User: The target is an HTH HARE-type domain-containing protein from Leptospiraceae bacterium, possibly just one domain of it.

Target sequence: MKVEHKKTLRQRYIKTAILEILKKETNPLAPKEVYEKIISEGLYNFKAKNPISLISTELRSYCKGVNTSTSKEPKLFEMVDGKYRVLS

Starting nanobody, numbered sequentially along the chain: DVQLVESGGGSVQAGGSLRLSCAASGKTDYIEIMGWFRQAPGKEREGVAAGHVLLGRTYYADSVKGRFTVSLDNAENTVYLQMNSLKPEDTALYYCAAVDDIPADPLDPKNYDYWGQGTQVTVSS

This is the structural model for those sequences.
């Protein structure tokens, strides 16, 4: 259902907004492209000054084979030539 | 908020089958994982099976692999547990659970925010 509701629960996490975008895509996307689609679809309300950096950090943290100090599980993404898609 | 209602429990002979259902209602738009847990008398609650809404991945406890199948019907916000080849050791109160996150361990009950009241499964020898 795509009805705008003011849910009193928390908004979805950045990682799940990213997943929703990337699941629909046939090609890997750069963090800026993910940001633009998240905003276009209203999937997340960013309050930080640099939301593309937040998206990039989230992508790296959950990306298979990416070396980062903020690595998290489960891995959700894979990188293809500097762009990201859902881990197959 | 989110309400979960289980059904389909009952008593069966060893080797039998049951199918549990769990209907989610309320503010379900952001639920990302639904799972099944069970608790036998005197034991801790344990994860049985879980499924991702978006990713389609499923997870099973070793003790039920090959016998139990979890499936989700996103259109009806419903998760099912098909339980085949039931054993007396499967006797427990079975709970449905849900959460709006993607945890590293989908079978850990601490990762779930919403819980049903449970449905009893009793397997006699």
């Amino acid at each position: 259902m795509k009805v705008e509701h003011k849910k009193t629960l928390r908004q979805r996490y950045i990682k799940t907004a990213i997943l929703e975008i990337l699941k629909k895509e046939t090609n890997p996307l750069a963090p800026k492209e993910v940001y633009e689609k998240i905003i276009s679809e209203g999937l997340y309300n960013f309050k930080a000054k640099n939301p593309i950096s937040l998206i990039s950090t989230e992508l790296r943290s959950y990306c298979k084979g990416v070396n980062t100090s903020t690595s998290k599980e489960p891995k959700l993404f894979e990188m293809v030539d500097g762009k990201y898609r859902v881990l197959s | 908020d989110v309400q979960l209602v289980e059904s389909g429990g009952g008593s069966v002979q060893a080797g039998g089958s049951l199918r549990l259902s769990c209907a989610a209602s309320g503010k379900t738009d952001y639920i990302e994982i639904m799972g099944w847990f069970r608790q036998a008398p005197g034991k801790e609650r344990e994860g049985v099976a879980a499924g991702h809404v978006l990713l389609g991945r499923t997870y099973y406890a070793d003790s039920v692999k090959g016998r139990f199948t979890v499936s989700l019907d996103n259109a009806e916000n419903t998760v099912y547990l098909q339980m085949n080849s039931l054993k007396p050791e499967d006797t427990a109160l079975y709970y449905c659970a849900a959460v709006d996150d993607i945890p590293a361990d989908p079978l850990d009950p601490k990762n779930y925010d919403y819980w049903g009241q449970g449905t009893q499964v009793t397997v006699s020898s």

Model: Nothing here has been made or tested, so every structure and binding effect is a prediction.

User: Do L54R and D101Q together improve the nanobody's binding to the target?

Model: No, they make predicted binding worse. The mutations add a positive charge to CDR2 and remove a negative one from CDR3. Neither this candidate nor the starting design settles into a reliable pose, so contacts cannot explain the difference. The starting design remains the template, the best so far, on which the next candidate is built.

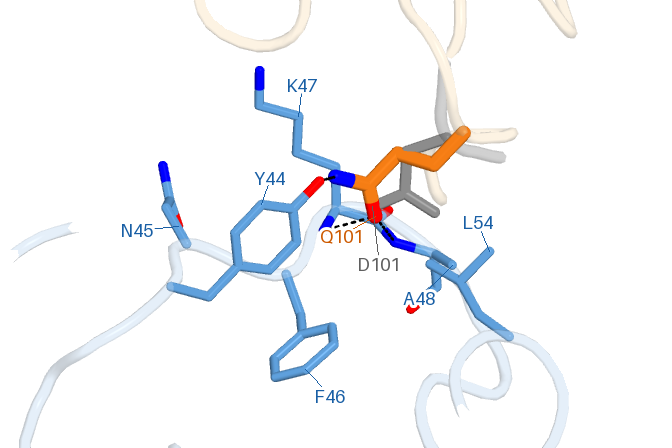
D101Q is shown near target Y44, F46 and K47, with the old binder overlaid on the new pose, the old side chain gray, the new one orange and target residues blue. Throughout, dashed lines are the polar contacts of just the one model drawn; the text follows the consensus of the predictions, so the two can differ.

User: Could you tell me whether Y30F, H52I and L54I tend to improve or spoil binding?

Model: They tend to improve it in the predictions, and a defined pose emerges. In CDR1, F30 rests against target R12. In CDR2, I54 lies on the target's helical residues L19, E20 and K23, while I52 finds no consistent partner. Isoleucine plausibly suits both the leucine and the carbon stems of the charged side chains, but no single mutation can take the credit. All three enter the template.

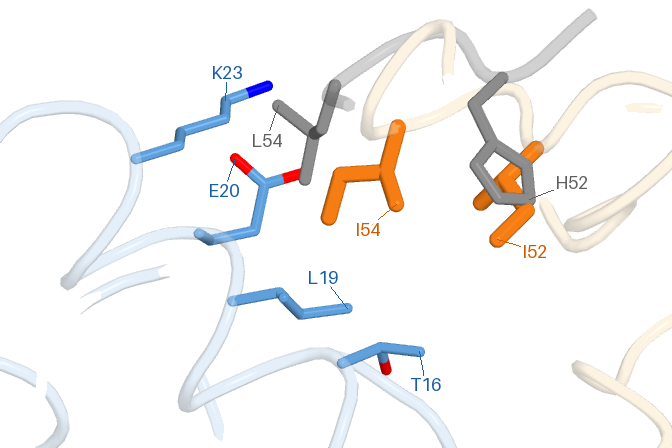
L54I and H52I are shown with target T16, L19, E20 and K23.

User: Does I102M weaken or strengthen binding?

Model: It weakens predicted binding. The template's I102, in CDR3, sits against target P74, whereas the methionine candidate has no dependable pose. A compact, branched side chain may fit beside the proline ring better than a long, flexible one. I102 stays.

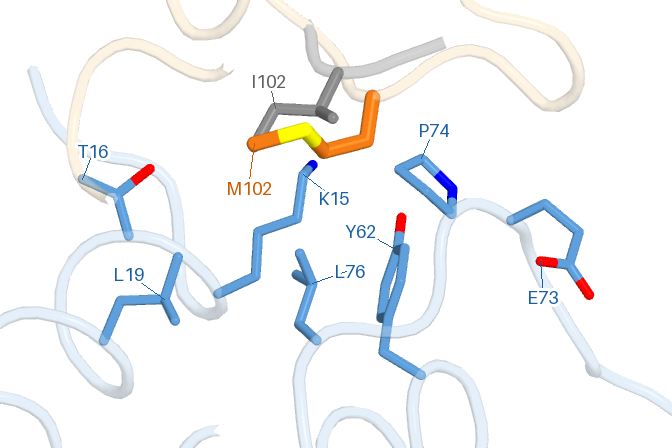
I102M is shown with target K15, L19, P74 and L76.

User: Does L55V improve binding?

Model: Yes, predicted binding improves greatly. In CDR2, L55 touches target L19, while the shorter valine reaches K23 and the strand residue V86. Its neighbours adjust too. Binder R57 trades hydrogen bonds to the backbone of target K75 and L87 for one to the backbone of S88, and now lies against L87. Binder Y59 meets target P74. The smaller side chain seems to let the whole loop seat better, and V55 joins the template.

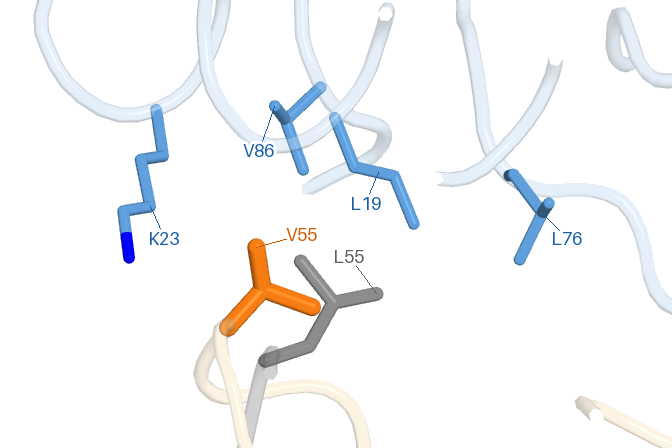
L55V is shown with target L19, K23, L76 and V86.

User: Do D29L, F30W and P103F tend to improve or spoil binding?

Model: They are predicted to spoil it badly. In the template, D29 touches target L9, F30 touches L9 and R12, and P103 grazes E73 and P74. With bulkier residues at all three positions, no reliable pose remains. Crowding or the loss of proline's stiffness in CDR3 could be responsible, but the effects cannot be separated. None is kept.

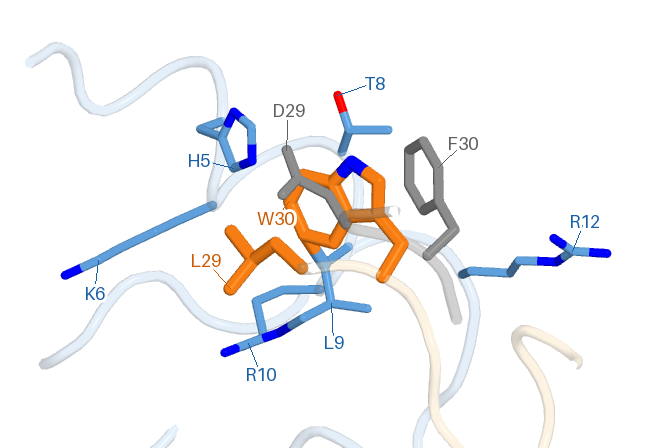
F30W and D29L are shown with target L9, R10 and R12.

User: Does Y59K weaken or strengthen binding?

Model: It sharply weakens predicted binding. The binder's Y59 lies against target P74, a common pairing of an aromatic ring with a proline. With lysine, the pose becomes uncertain. Losing the ring probably matters, and a positive charge may also be unwelcome near target K75. The template keeps Y59.

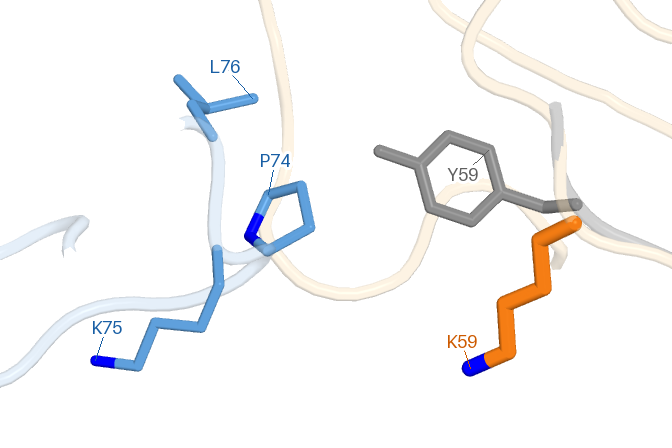
Y59K is shown with target P74, K75 and L76, with the variant overlaid on the earlier design's pose.

User: Do D100E and N111Y improve binding?

Model: Yes, the predictions favor the pair. Binder position 100 forms a salt bridge with target R12 as either aspartate or glutamate, and position 111 has no lasting target contact before or after. Glutamate's extra reach might ease the bridge, or tyrosine might support CDR3, but the contacts do not settle it. Both mutations are carried forward.

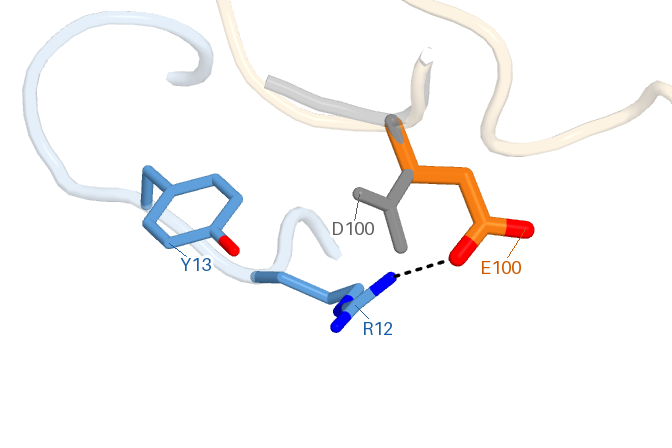
D100E is shown with target R12 and Y13.

User: Would you say E32S and I33V tend to improve or spoil binding?

Model: They tend to improve modelled binding, even though contacts are given up. In CDR1, E32 lies against target Y13 and T16 and hydrogen-bonds to T16, while serine only brushes T16. Position 33 makes no steady contact either way. Meanwhile, binder I54 picks up target T16 and K23, and V55 picks up L19. Trimming CDR1 may let CDR2 settle closer to the helix, though neither mutation is assessed alone. Both go into the template.

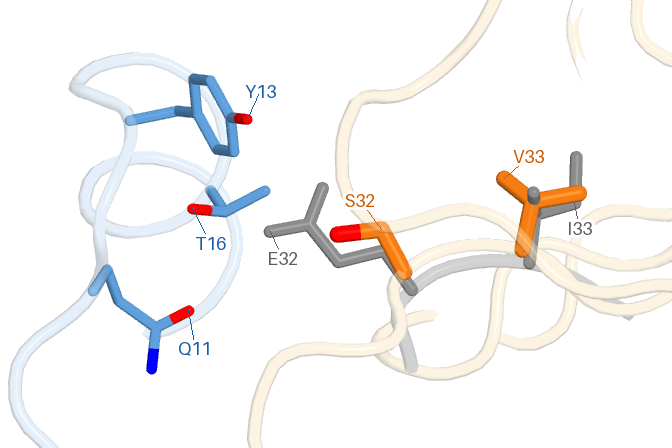
E32S and I33V are shown with target Q11, Y13 and T16.

User: Do V55L and I102L weaken or strengthen binding?

Model: They weaken it considerably in the predictions. L102 keeps isoleucine's contacts with target K15, P74 and L76, but L55 holds only L19 and loses V86. Binder I54, R57 and Y59 also lose their packing against T16, L87 and P74, respectively, although R57 regains its hydrogen bond to the K75 backbone. This largely undoes the rearrangement seen with L55V, which points to position 55 without clearing I102L. The template is unchanged.

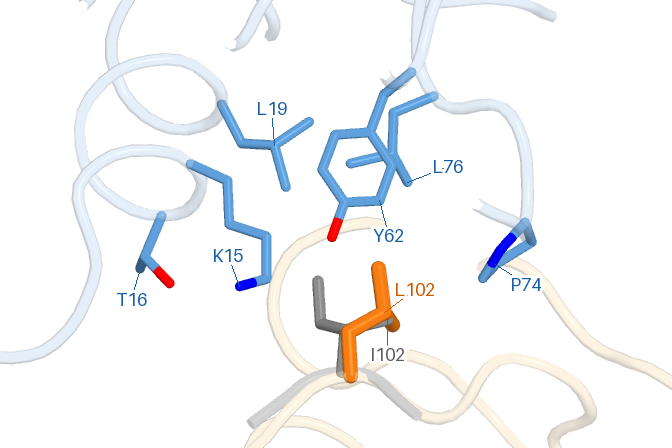
I102L is shown with target K15, L19, P74 and L76.

User: Do D29R and I54T improve binding?

Model: No, they make predicted binding much worse, and the pose moves. Binder position 29 still touches target L9. However, I54 covers T16, L19, E20 and K23, while threonine only skims L19, E20 and K23. A smaller, more polar residue probably covers this helix face poorly, and the new arginine could also be repelled by target R10 and R12. Neither mutation is kept.

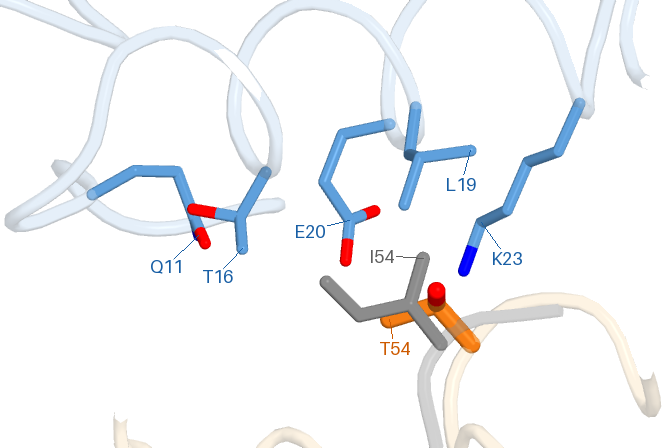
I54T is shown with target T16, L19, E20 and K23.

User: Do V55T and Y59T tend to improve or spoil binding?

Model: They are expected to spoil it severely. Threonine resembles valine in shape and keeps the contacts of position 55 with target L19 and V86, but it brings a hydroxyl into that nonpolar patch. T59 loses tyrosine's contact with P74, and binder I102 shifts from K15 to T16. Either mutation could be costly, so V55 and Y59 stay.

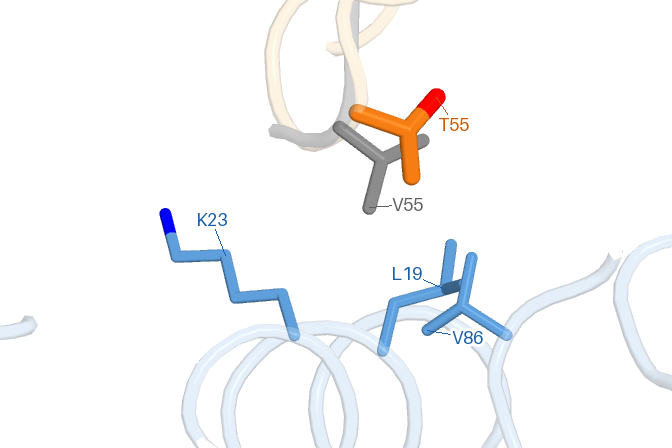
V55T is shown with target L19, K23 and V86.

User: Does R57P weaken or strengthen binding?

Model: It greatly weakens predicted binding. In the current template, R57 lies along target L87 and hydrogen-bonds to its backbone. With proline, there is no trustworthy pose. Proline lacks arginine's reach and hydrogen-bond donors, and it may also distort CDR2. R57 is retained.

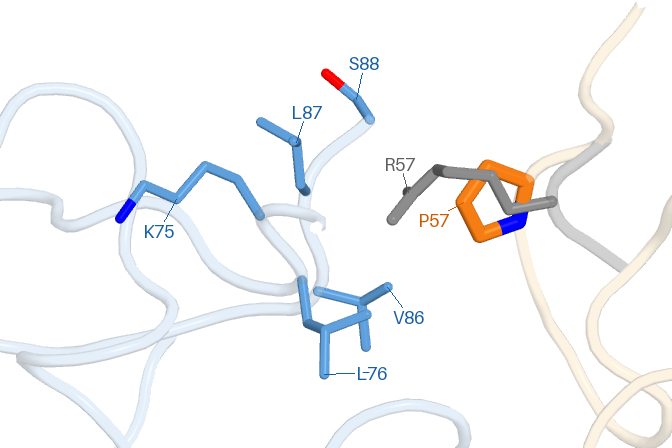
R57P is shown with target V86, L87 and S88, with the variant overlaid on the earlier design's pose.

User: Do V55L and Y59I improve binding?

Model: No, predicted binding is far worse. L55 again keeps target L19 but loses V86, and I59 makes no stable contact in place of tyrosine's with P74. As before, binder I54 leaves T16, and R57 stops resting on L87 while gaining a hydrogen bond to the K75 backbone. The repeated pattern suggests that leucine at 55 displaces the loop, although Y59I may add to the loss. The template stands.

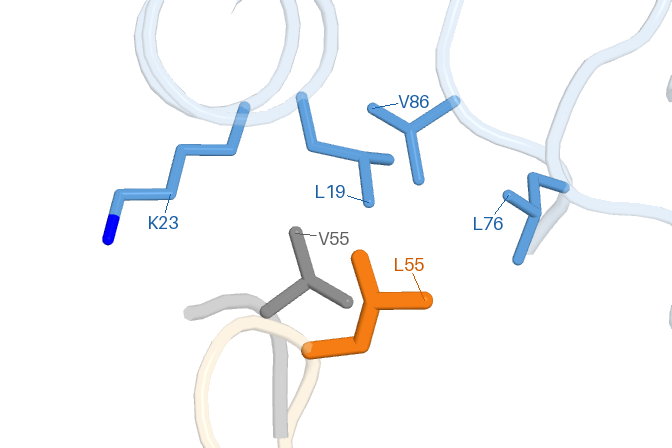
V55L is shown with target L19, K23, L76 and V86.

User: Can you tell me whether I54F tends to improve or spoil binding?

Model: It spoils modelled binding by a wide margin. Of isoleucine's partners, the phenylalanine ring keeps target T16 but no longer lies against L19, E20 or K23, though its backbone hydrogen-bonds to K23. Binder D29 loses L9, and R57 loses its hydrogen bond to L87. New contacts of F30 with R10 and I102 with T16 do not make up for this. Together with the threonine candidate, this suggests position 54 needs the right shape as well as nonpolar character. I54 stays.

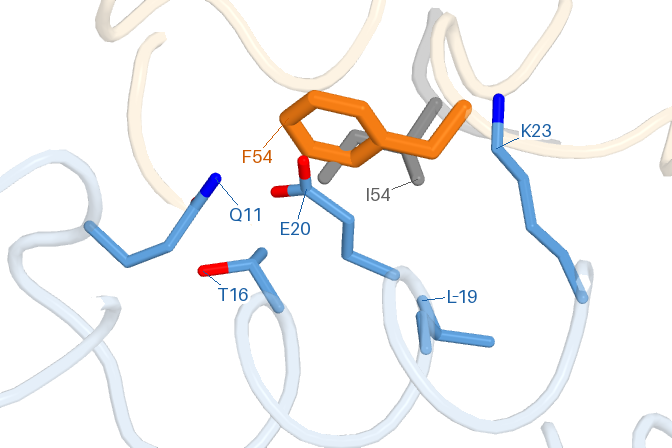
I54F is shown with target T16, L19, E20 and K23.

User: Does S32G weaken or strengthen binding?

Model: It weakens predicted binding. Glycine gives up serine's light touch on target T16, although binder F30 gains R10 and I102 gains T16. Such a small loss hardly explains the result, and glycine may also loosen CDR1. With the E32S candidate in mind, a small side chain seems preferable to a long one or none. S32 remains.

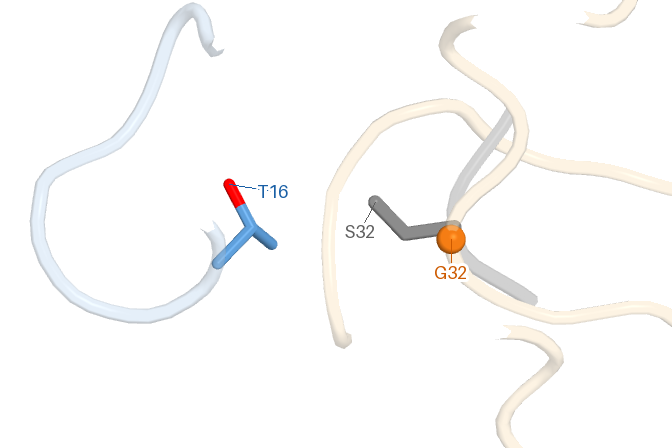
S32G is shown with target T16.

User: Does D101V improve binding?

Model: No, it makes computed binding much worse. In CDR3, D101 rests against target Y13 and forms a salt bridge with K15. Valine cannot pair with that charge, and the candidate has no convincing pose. The earlier D101Q candidate also removes this acid and fares worse, though it carries a second mutation and lacks a reliable pose. D101 is kept.

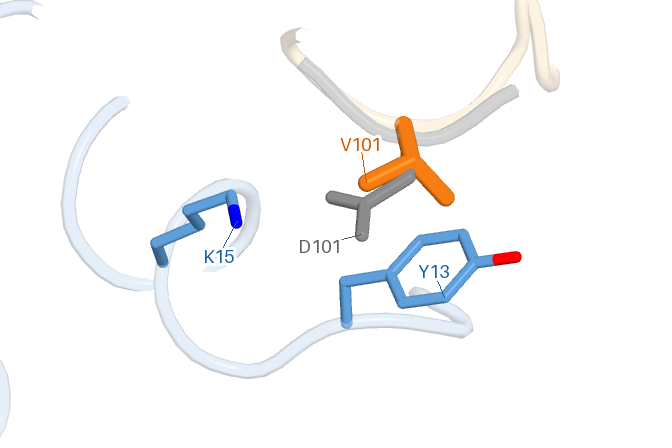
D101V is shown with target Y13 and K15.

User: Does I52V tend to improve or spoil binding?

Model: It tends to spoil it in the predictions. The binder's I52 just reaches target L76, and valine, one carbon smaller, loses that contact. The isoleucine may fill a little space at the interface or help support CDR2. It stays in the template.

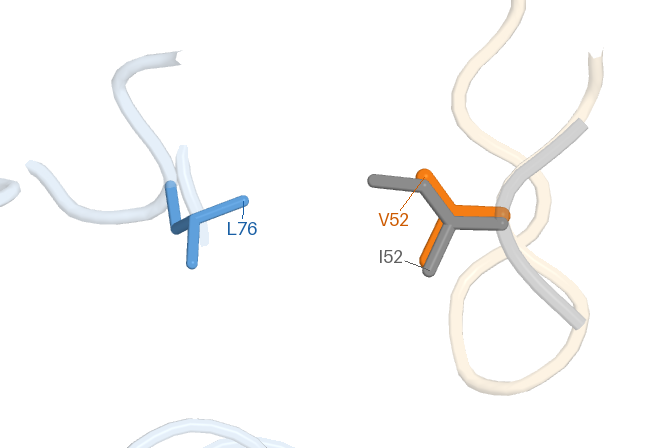
I52V is shown with target L76.

User: Do D29G, I52L and E100D weaken or strengthen binding?

Model: They weaken predicted binding. G29 only grazes target L9, where aspartate makes fuller contact. L52 brushes L19 as well as L76. D100 keeps the salt bridge with R12 and adds both packing and a hydrogen bond with Y13. Binder I54 also gains a backbone hydrogen bond to K23, and I102 reaches T16. These added contacts do not explain the decline, and no one mutation can be blamed. None is carried forward.

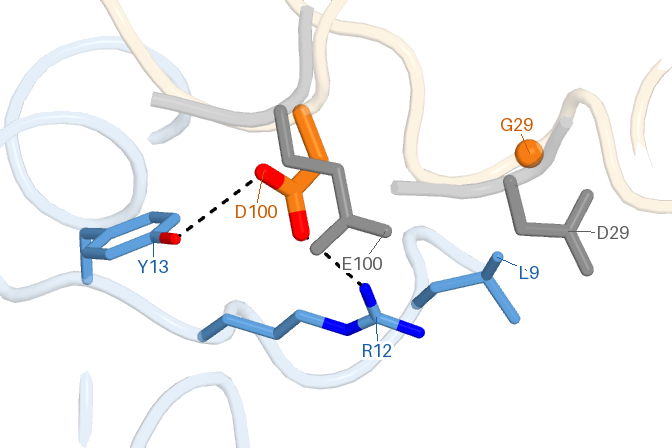
E100D and D29G are shown with target L9, R12 and Y13.

User: Which design is best overall?

Model: It is the template carrying Y30F, E32S, I33V, H52I, L54I, L55V, D100E and N111Y. Its predicted binding is far better than the starting design's, and its interface is modelled with confidence.

Final sequence: DVQLVESGGGSVQAGGSLRLSCAASGKTDFISVMGWFRQAPGKEREGVAAGIVIVGRTYYADSVKGRFTVSLDNAENTVYLQMNSLKPEDTALYYCAAVEDIPADPLDPKYYDYWGQGTQVTVSS

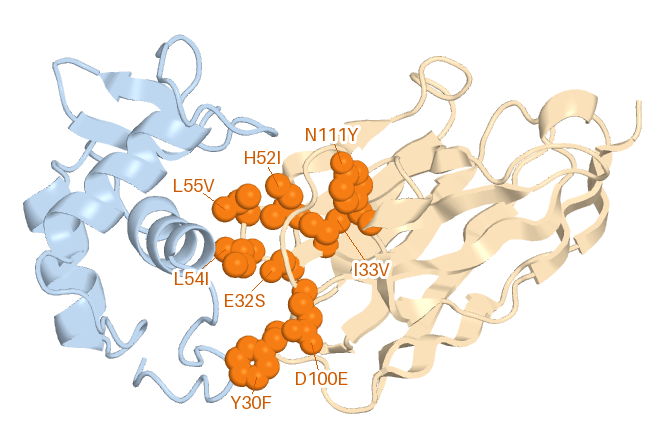
The final complex is shown with the target pale blue, the binder pale orange and the side chains that differ from the start as orange spheres.

User: What does this target want from a binder?

Model: The predictions favor compact, branched, nonpolar side chains at the tip of CDR2. Binder I54 covers target T16, L19, E20 and K23, and V55 spans L19 and V86. Further along, they favor arginine at 57 to engage target L87 and its backbone, and tyrosine at 59 to rest on P74.

In CDR3, they favor acids facing the target's positive charges, with E100 paired to R12 and D101 to K15, followed by I102 against K15, P74 and L76. In CDR1, D29 and F30 meet target L9 and R12, though their individual contributions are uncertain. A small serine at 32 and isoleucine at 52 are preferred at the margins.

The clearest things to avoid, by prediction, are phenylalanine at 54, leucine at 55, proline at 57, lysine at 59, valine at 101 and methionine at 102, along with trimming 32 to glycine or 52 to valine. Threonine at 54, 55 or 59 and extra bulk at 29, 30 or 103 also look unfavorable, but only on the evidence of combined mutations. Throughout, how well the loops seat together appears to matter more than simply adding contacts.